# Antibody replacements against a FeoA-like protein

The target is the ferrous iron transporter FeoA-like domain-containing protein from Chromatiaceae.

Target sequence: MDQRVSTSLTLAQLPVGACAVVTRIVGGHELHRKLRGLGIRLGTELRVEHRRGSGLVVSAGNTRIALGGGIVEKLTVSRLDQPS

Starting antibody Fv, numbered sequentially along each chain: VH: DVQLQESGPSLVKPSQTLSLTCSVTGDTRFIRRWSWIRKFPGNRLEYMGFVTTSGSTYYNPSLKSRISITRDTSKNQYYLDLNSVTTEDTATYYCANSLLDYWGQGTLVTVSA VL: DIVLTQSPATLSVTPGNSVSLSCRASQSVEYQLHWYQQKSHESPRLLIKYESIRASGIPSRFSGSGSGTDFTLSINSVETEDFGMYFCQQSRYLPWTFGGGTKLEIK

Computed backbone of the complex, before any changes:
């Protein structure tokens, strides 16, 4: 039986145009609170819109959010636009 | 919000192909994949597979080569074909969105001679 | 496949009392565990996503806790509308799998 792990990537690893869901936030309370203020928590669906240096501009629905390189490496995601 | 509705025959004979349609209305702009799930008598739920907006698919290995999930994005319709059915395929069939937060109302399909 | 084992199979409760439903996974699913309610002749309704996040419109008497392999759905002060089936579902591994369900019924 083929039992594959849903591919867990950092948000930093996604190409432009990829769609994914946030499955883990690696950090302390301050990071969680900051992301929550931006509209990002476990289960938030994101699309990668643009790269900016080591960071990304993403969208959650109609809302665009700029994330720095340090933050995009701390978000674990699973892709929704591919089987795995 | 989005609304899903399953349609198709309620009775299928053994060895035939079970074919269902999921018709979707509402705001689908941010939905990336469309799933099929079935519920057997006795409350056992089985995730069958999905198709993405681009047409890529995933199928539960338990269904092997019997399953096909396709789509017509111009009609917002998503299709399930299950080949070579037996009475063990009698179940209520549901379609759902990417993360299974919107479900259709379900359609009971009975496989009987 | 990841097996989700729900217990008890049936839970009888008097409205107003609180209950806890258990879901145990055969391997860690981290926080990718979700809870659904299904009443007779209805489709499943998402209650809790990602272990503890209430879905939109879900009353605060529903809460989730746990992580890894052991998860709990709590219903504080059960109301008559809460009777029905409850399923857990994991989304860490394909195929996604569901638990066998807990029936919540009036005592």

All structures and effects on binding described here are computed predictions, not measurements.

## Light p.Leu94Arg

Q: Should light p.Leu94Arg go into the affinity-maturation round?

A: Optional; predicted binding is about the same. In CDR-L3, Leu94 only grazes target Gln3, Arg4 and Ser6. The longer arginine hydrogen-bonds to the backbone of target Pro83 and rests against Ser84. Small contacts appear elsewhere, but light Arg92 loses a backbone hydrogen bond to target Ser6, so gains and losses may cancel. The starting design remains the incumbent, the best so far.

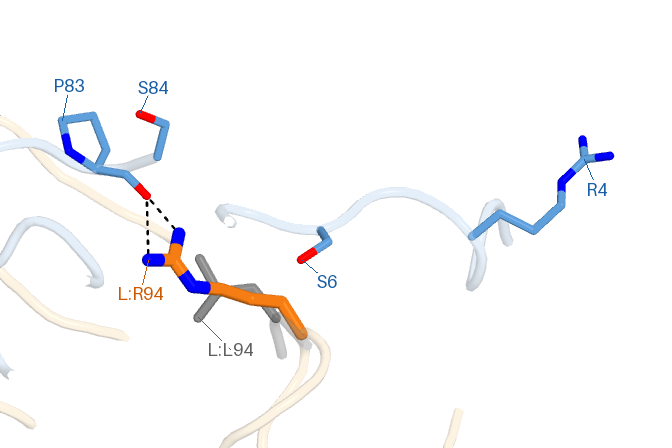
Light p.Leu94Arg, with the old side chain in gray, the new one in orange, and target Arg4, Ser6, Pro83 and Ser84 in blue. Here and below, any dashes link polar atoms that lie close in one sampled model; only those that persist from model to model count as bonds in the text.

## Heavy p.Phe30Trp and p.Phe50His

Q: Are heavy p.Phe30Trp and p.Phe50His together expected to increase affinity?

A: No; a large decrease is expected. Phe30 in CDR-H1 lies against target Gly61, and Phe50 in CDR-H2 against target Pro83. The variant cannot be placed reliably on the target. Tryptophan may be too bulky, or histidine too polar, but the pair does not separate these possibilities.

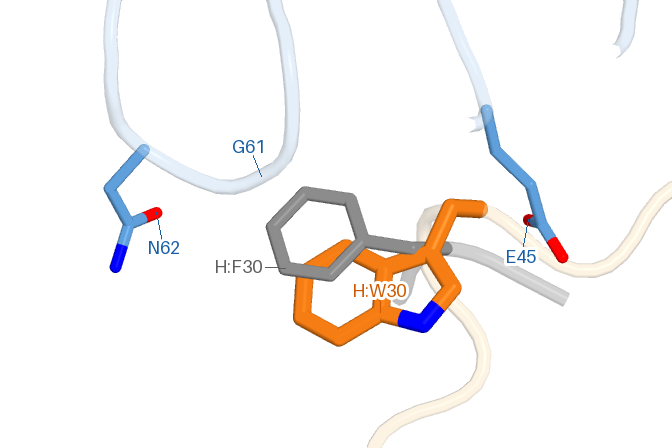
Heavy p.Phe30Trp beside target Glu45, Gly61 and Asn62.

## Light p.Leu94Thr

Q: Does light p.Leu94Thr make the modelled association less stable?

A: Yes, much less stable, and no dependable binding position emerges. Leucine's faint contacts with target Gln3, Arg4 and Ser6 do not explain this. Since arginine is tolerated here, threonine's branching close to the backbone may be unsettling CDR-L3 itself.

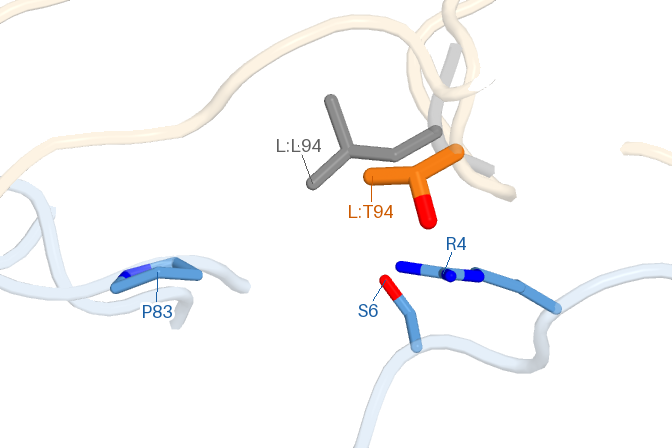
Light p.Leu94Thr near target Arg4, Ser6 and Pro83.

## Light p.Tyr93Pro

Q: True or false: compared with the incumbent, light p.Tyr93Pro changes predicted binding very little.

A: False; predicted binding improves. Tyr93 in CDR-L3 leans on target Val5, whereas proline makes no lasting contact. Light Tyr31 also loosens from target Leu42, and light Arg92 loses a backbone hydrogen bond to Ser6. These losses do not explain a gain, but proline restricts the backbone and may hold the loop in a useful shape. This variant becomes the incumbent.

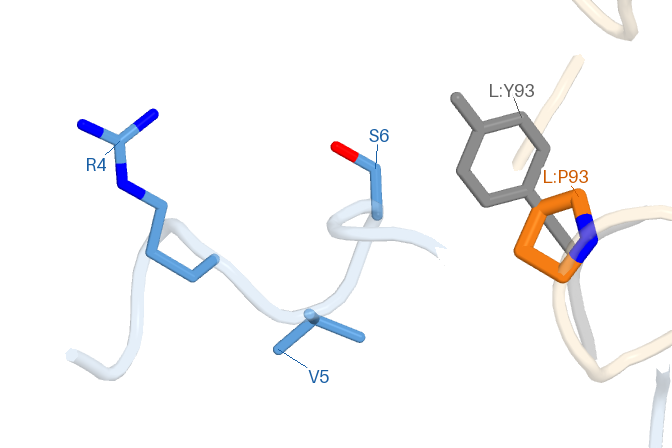
Light p.Tyr93Pro near target Arg4, Val5 and Ser6.

## Heavy p.Phe30Leu

Q: Can you tell me how predicted binding shifts, if at all, with heavy p.Phe30Leu?

A: It shifts downward. In the incumbent, the Phe30 ring covers target Gly61 and Asn62, while leucine reaches only Gly61. Glycine leaves its backbone exposed, and a flat ring probably fits that surface better than a branched chain.

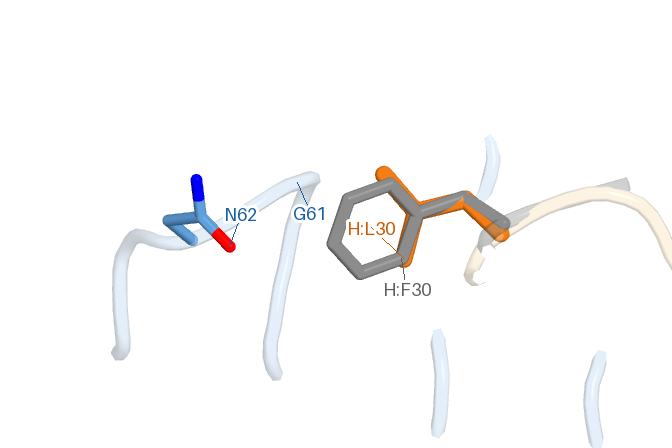
Heavy p.Phe30Leu beside target Gly61 and Asn62.

## Light p.Tyr50Trp and p.Leu94Thr

Q: Should light p.Tyr50Trp and p.Leu94Thr go into the affinity-maturation round together?

A: No; they are predicted to undermine binding severely. Tyr50 in CDR-L2 sits against target Leu42 and Gly43, and Leu94 now just brushes Ser84. With both replaced, the complex has no reliable arrangement. Thr94 alone was already damaging in the starting design, so the tryptophan cannot be judged.

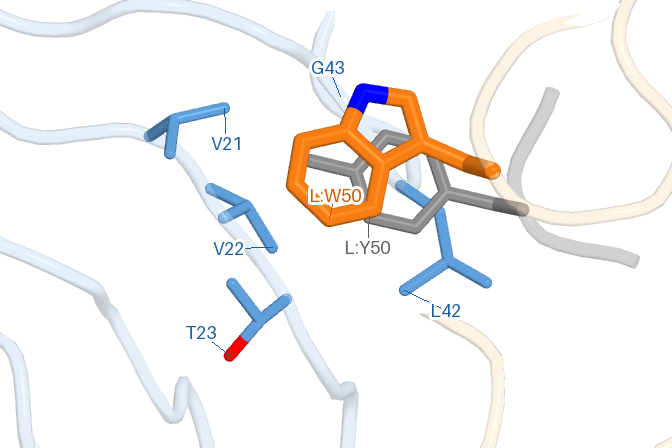
Light p.Tyr50Trp among target Val21, Thr23, Leu42 and Gly43.

## Heavy p.Phe30Ile

Q: Is heavy p.Phe30Ile expected to increase affinity?

A: No; a decrease is expected. Isoleucine gives up the ring's contacts with target Gly61 and Asn62 and only skims Glu45. As with leucine, being hydrophobic seems insufficient without the ring's shape and reach.

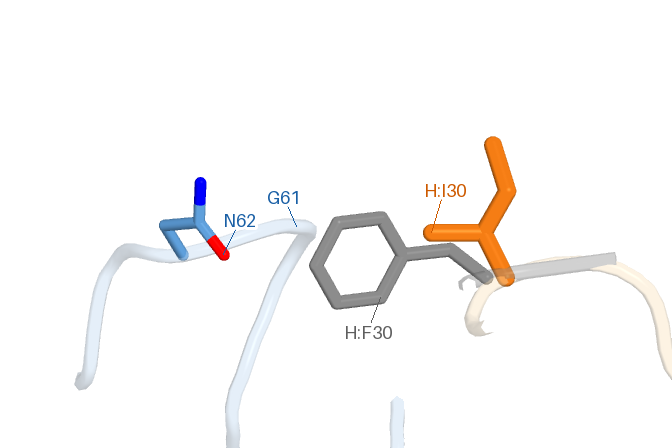
Heavy p.Phe30Ile beside target Gly61 and Asn62.

## Light p.Tyr50Ser

Q: Does light p.Tyr50Ser make the modelled association less stable?

A: Yes, far less stable, leaving the antibody's position uncertain. Serine keeps a hydroxyl but removes the ring that covers target Leu42 and Gly43. That broad surface is probably what this patch needs.

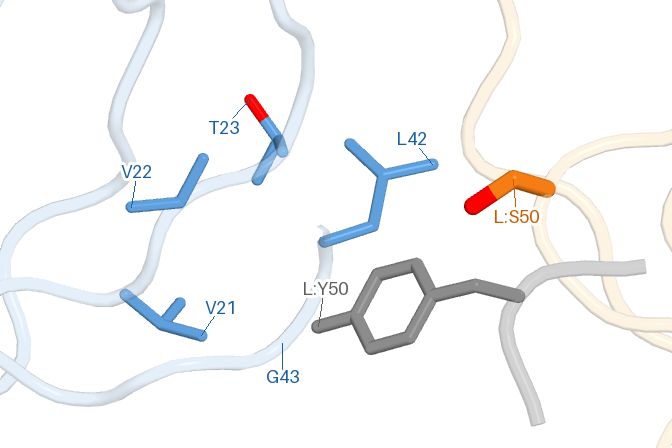
Light p.Tyr50Ser among target Val21, Thr23, Leu42 and Gly43.

## Heavy p.Thr52Leu

Q: True or false: compared with the incumbent, heavy p.Thr52Leu changes predicted binding very little.

A: False; predicted binding deteriorates sharply. Thr52 in CDR-H2 touches target Asp81, and leucine extends to Gln82 as well. However, heavy Arg32 loses its contact with target Leu80, and heavy Arg33 its hydrogen bond to that residue's backbone. The larger, nonpolar side chain may nudge this polar target loop out of place.

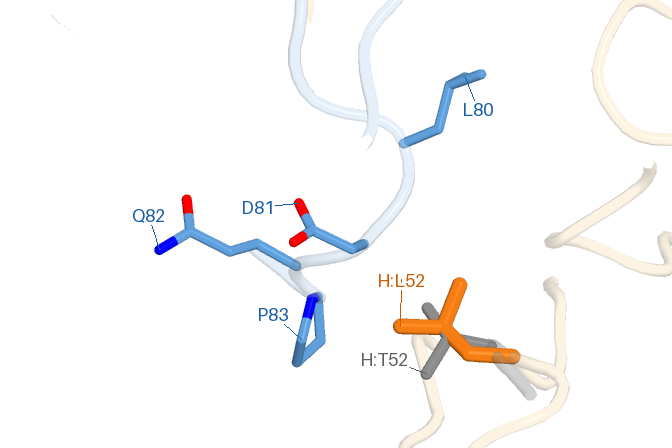
Heavy p.Thr52Leu beside target Leu80, Asp81, Gln82 and Pro83.

## Heavy p.Arg32Tyr and light p.Leu94Arg

Q: How does predicted binding shift, if at all, with heavy p.Arg32Tyr and light p.Leu94Arg?

A: It shifts far downward. Tyrosine in CDR-H1 keeps arginine's contacts with target Cys19 and Leu80, and light Arg94 again hydrogen-bonds to the Pro83 backbone. Heavy Arg33, meanwhile, loses its hydrogen bonds to the backbone of target Arg79, Leu80 and Gln82, though this need not be the cause. Arg94 was neutral in the starting design, which casts suspicion on the bulky tyrosine, but that replacement is not tested alone.

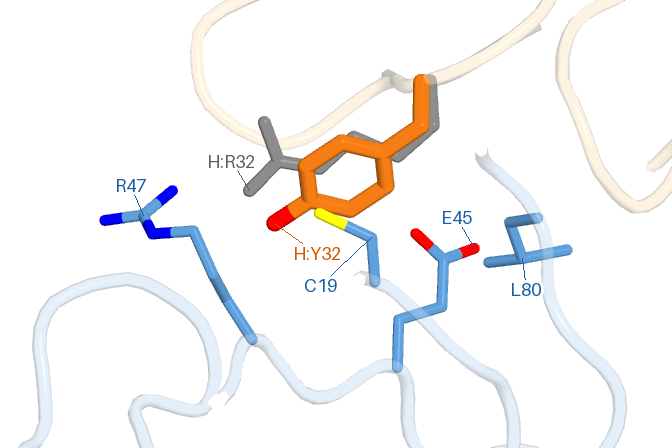
Heavy p.Arg32Tyr among target Cys19, Glu45, Arg47 and Leu80.

## Heavy p.Phe30Gln

Q: Should heavy p.Phe30Gln go into the affinity-maturation round?

A: No; it is predicted to weaken binding greatly. Glutamine keeps the contact with target Gly61 but loses Asn62. Leucine does the same at a smaller cost, suggesting that polarity adds a penalty on top of losing the ring.

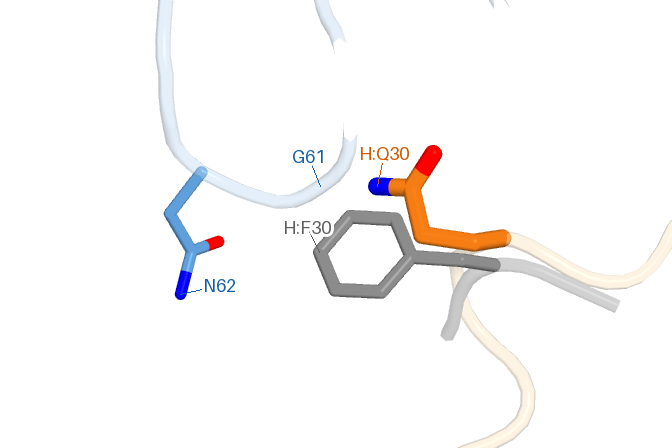
Heavy p.Phe30Gln beside target Gly61 and Asn62.

## Light p.Tyr50Leu

Q: Is light p.Tyr50Leu expected to increase affinity?

A: No; a large decrease is expected, with no trustworthy placement on the target. Leucine offers a nonpolar partner for target Leu42, but lacks the flat face that tyrosine also lays over Gly43. Taken with serine, this suggests that neither a hydroxyl nor hydrophobicity alone can stand in for tyrosine.

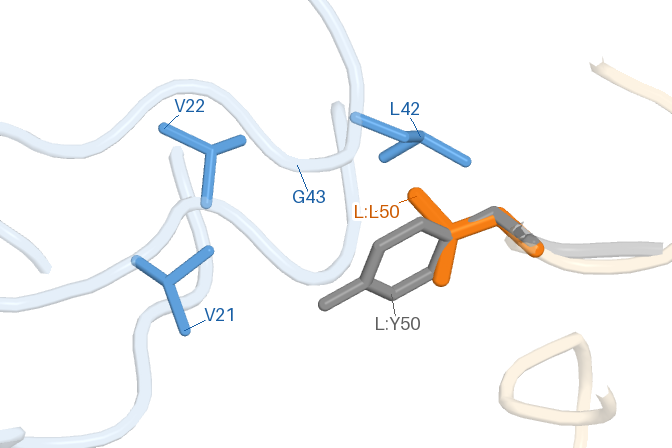
Light p.Tyr50Leu, laid onto the earlier design's pose, with target Val21, Val22, Leu42 and Gly43.

## Heavy p.Thr57Ala

Q: Does heavy p.Thr57Ala make the modelled association less stable?

A: No, it becomes more stable. At this CDR-H2 position, both threonine and alanine have only marginal contact with target Pro83, so the contacts offer no explanation. The smaller side chain may let the loop settle more comfortably. The incumbent now carries heavy Ala57 along with light Pro93.

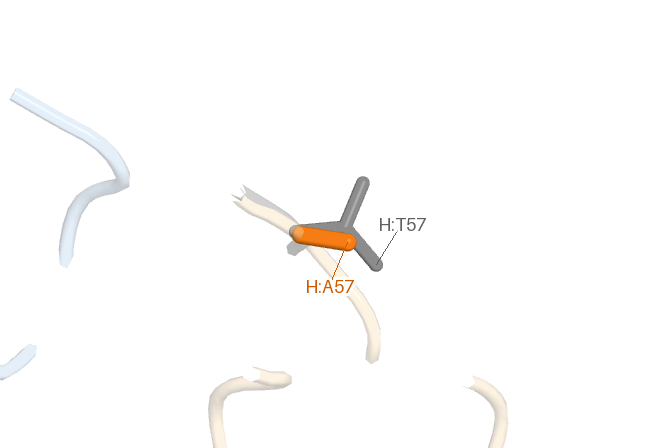
Heavy p.Thr57Ala, with no target residue close enough to be drawn.

## Heavy p.Tyr58Val

Q: True or false: compared with the incumbent, heavy p.Tyr58Val changes predicted binding very little.

A: False; predicted binding deteriorates greatly, and the complex cannot be modelled with confidence. Tyr58 in CDR-H2 only grazes target Pro83, too little to account for such a loss. Its ring may support neighbouring antibody residues in a way that the short valine cannot.

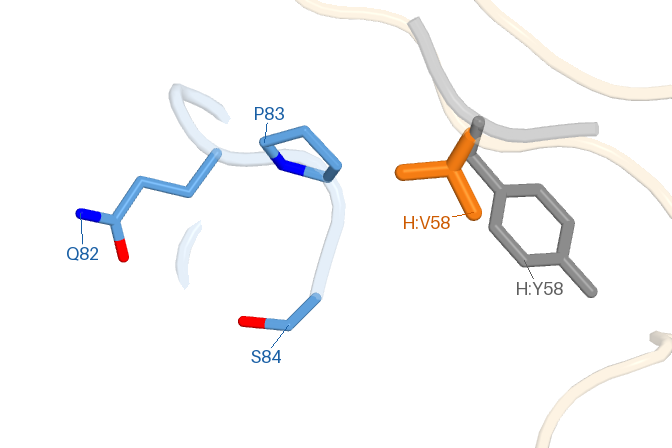
Heavy p.Tyr58Val, laid onto the earlier design's pose, with target Gln82, Pro83 and Ser84.

## Heavy p.Tyr58Phe

Q: Can you tell me how predicted binding shifts, if at all, with heavy p.Tyr58Phe?

A: It hardly shifts. Phenylalanine sits more firmly against target Pro83, while heavy Arg32 comes close to the similarly charged target Arg47, perhaps offsetting any gain. Compared with valine, this suggests that the ring matters and the hydroxyl is dispensable. The incumbent keeps Tyr58.

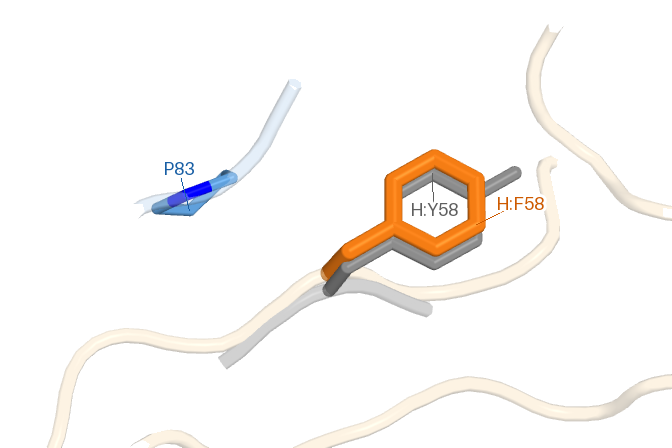
Heavy p.Tyr58Phe beside target Pro83.

## Heavy p.Leu99Ile

Q: Should heavy p.Leu99Ile go into the affinity-maturation round?

A: No; it is predicted to undermine binding badly. Leu99 in CDR-H3 nestles against Val21 and Glu45 on the target's strands. Isoleucine loses Val21 and scarcely reaches Glu45, and heavy Phe30 slips off target Asn62. The two side chains are equal in size, so the position of the branch probably decides the fit.

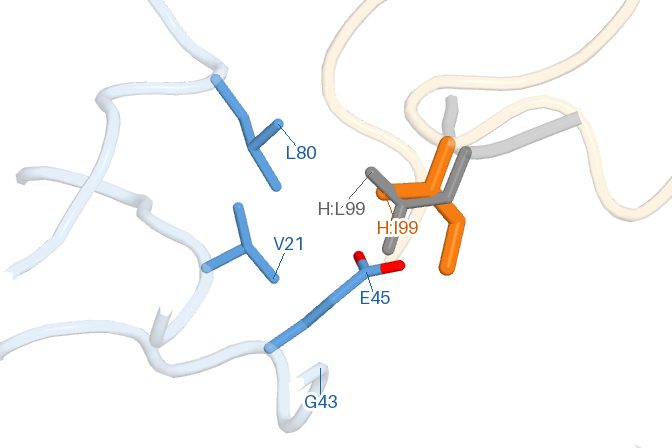
Heavy p.Leu99Ile among target Val21, Gly43, Glu45 and Leu80.

## Heavy p.Arg32Pro and light p.Tyr31Glu

Q: Are heavy p.Arg32Pro and light p.Tyr31Glu together expected to increase affinity?

A: Yes, an increase is expected. Proline keeps the contacts with target Cys19 and Leu80, removes a positive charge near target Arg47, and may stiffen CDR-H1. In CDR-L1, glutamate rests against target Leu42, which Tyr31 was only brushing. Neither replacement is tested alone, so the credit cannot be divided.

Heavy Arg33 loses the same backbone hydrogen bonds as in the Tyr32 variant, so they appear not to be essential. Both replacements join the incumbent.

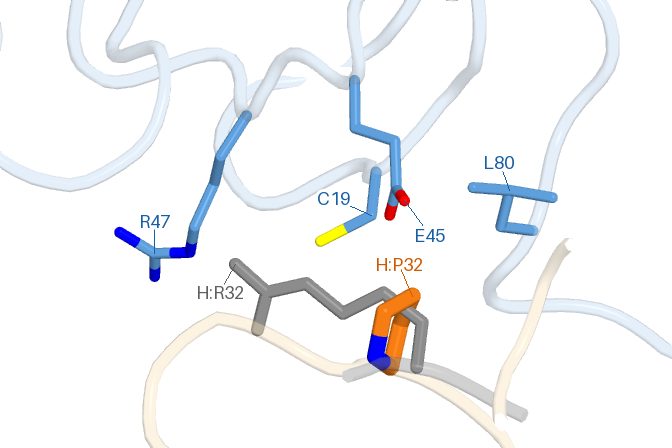
Heavy p.Arg32Pro among target Cys19, Glu45, Arg47 and Leu80.

## The final design

The best design overall carries heavy p.Arg32Pro and p.Thr57Ala with light p.Tyr31Glu and p.Tyr93Pro. It is predicted to bind far better than the starting design, and its interface is modelled with confidence.

Final sequence: VH: DVQLQESGPSLVKPSQTLSLTCSVTGDTRFIPRWSWIRKFPGNRLEYMGFVTTSGSAYYNPSLKSRISITRDTSKNQYYLDLNSVTTEDTATYYCANSLLDYWGQGTLVTVSA VL: DIVLTQSPATLSVTPGNSVSLSCRASQSVEEQLHWYQQKSHESPRLLIKYESIRASGIPSRFSGSGSGTDFTLSINSVETEDFGMYFCQQSRPLPWTFGGGTKLEIK

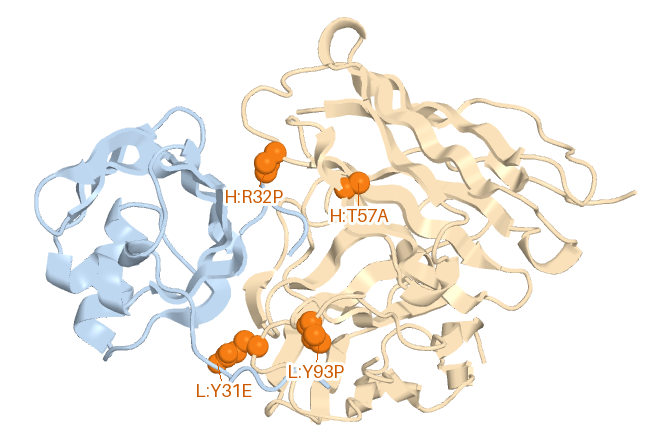
The whole final complex, with the target in pale blue, the antibody in pale orange, and side chains that differ from the start as orange spheres.

## What this target wants

The predictions favor close shape matching over added hydrogen bonds. They favor phenylalanine at heavy 30 over target Gly61 and Asn62, tyrosine at light 50 over Leu42 and Gly43, and leucine at heavy 99 against Val21 and Glu45. Light Glu31, Gln32 and Ile53 add contacts around target Thr23, Arg41 and Leu42.

The target loop from Leu80 to Pro83 is held by heavy Pro32, Arg33, Phe50, Thr52, Ser56 and Tyr58. Here the predictions favor compact threonine over leucine at heavy 52, and an aromatic ring at heavy 58. At the edges, they favor alanine at heavy 57 and proline at light 93, probably for loop shape. Heavy Pro32 and light Glu31 are supported only as a pair.

The predictions argue against nonaromatic residues at heavy 30, heavy 58 and light 50, isoleucine at heavy 99, and threonine at light 94. Tyrosine at heavy 32 is suspect, though tested only in combination.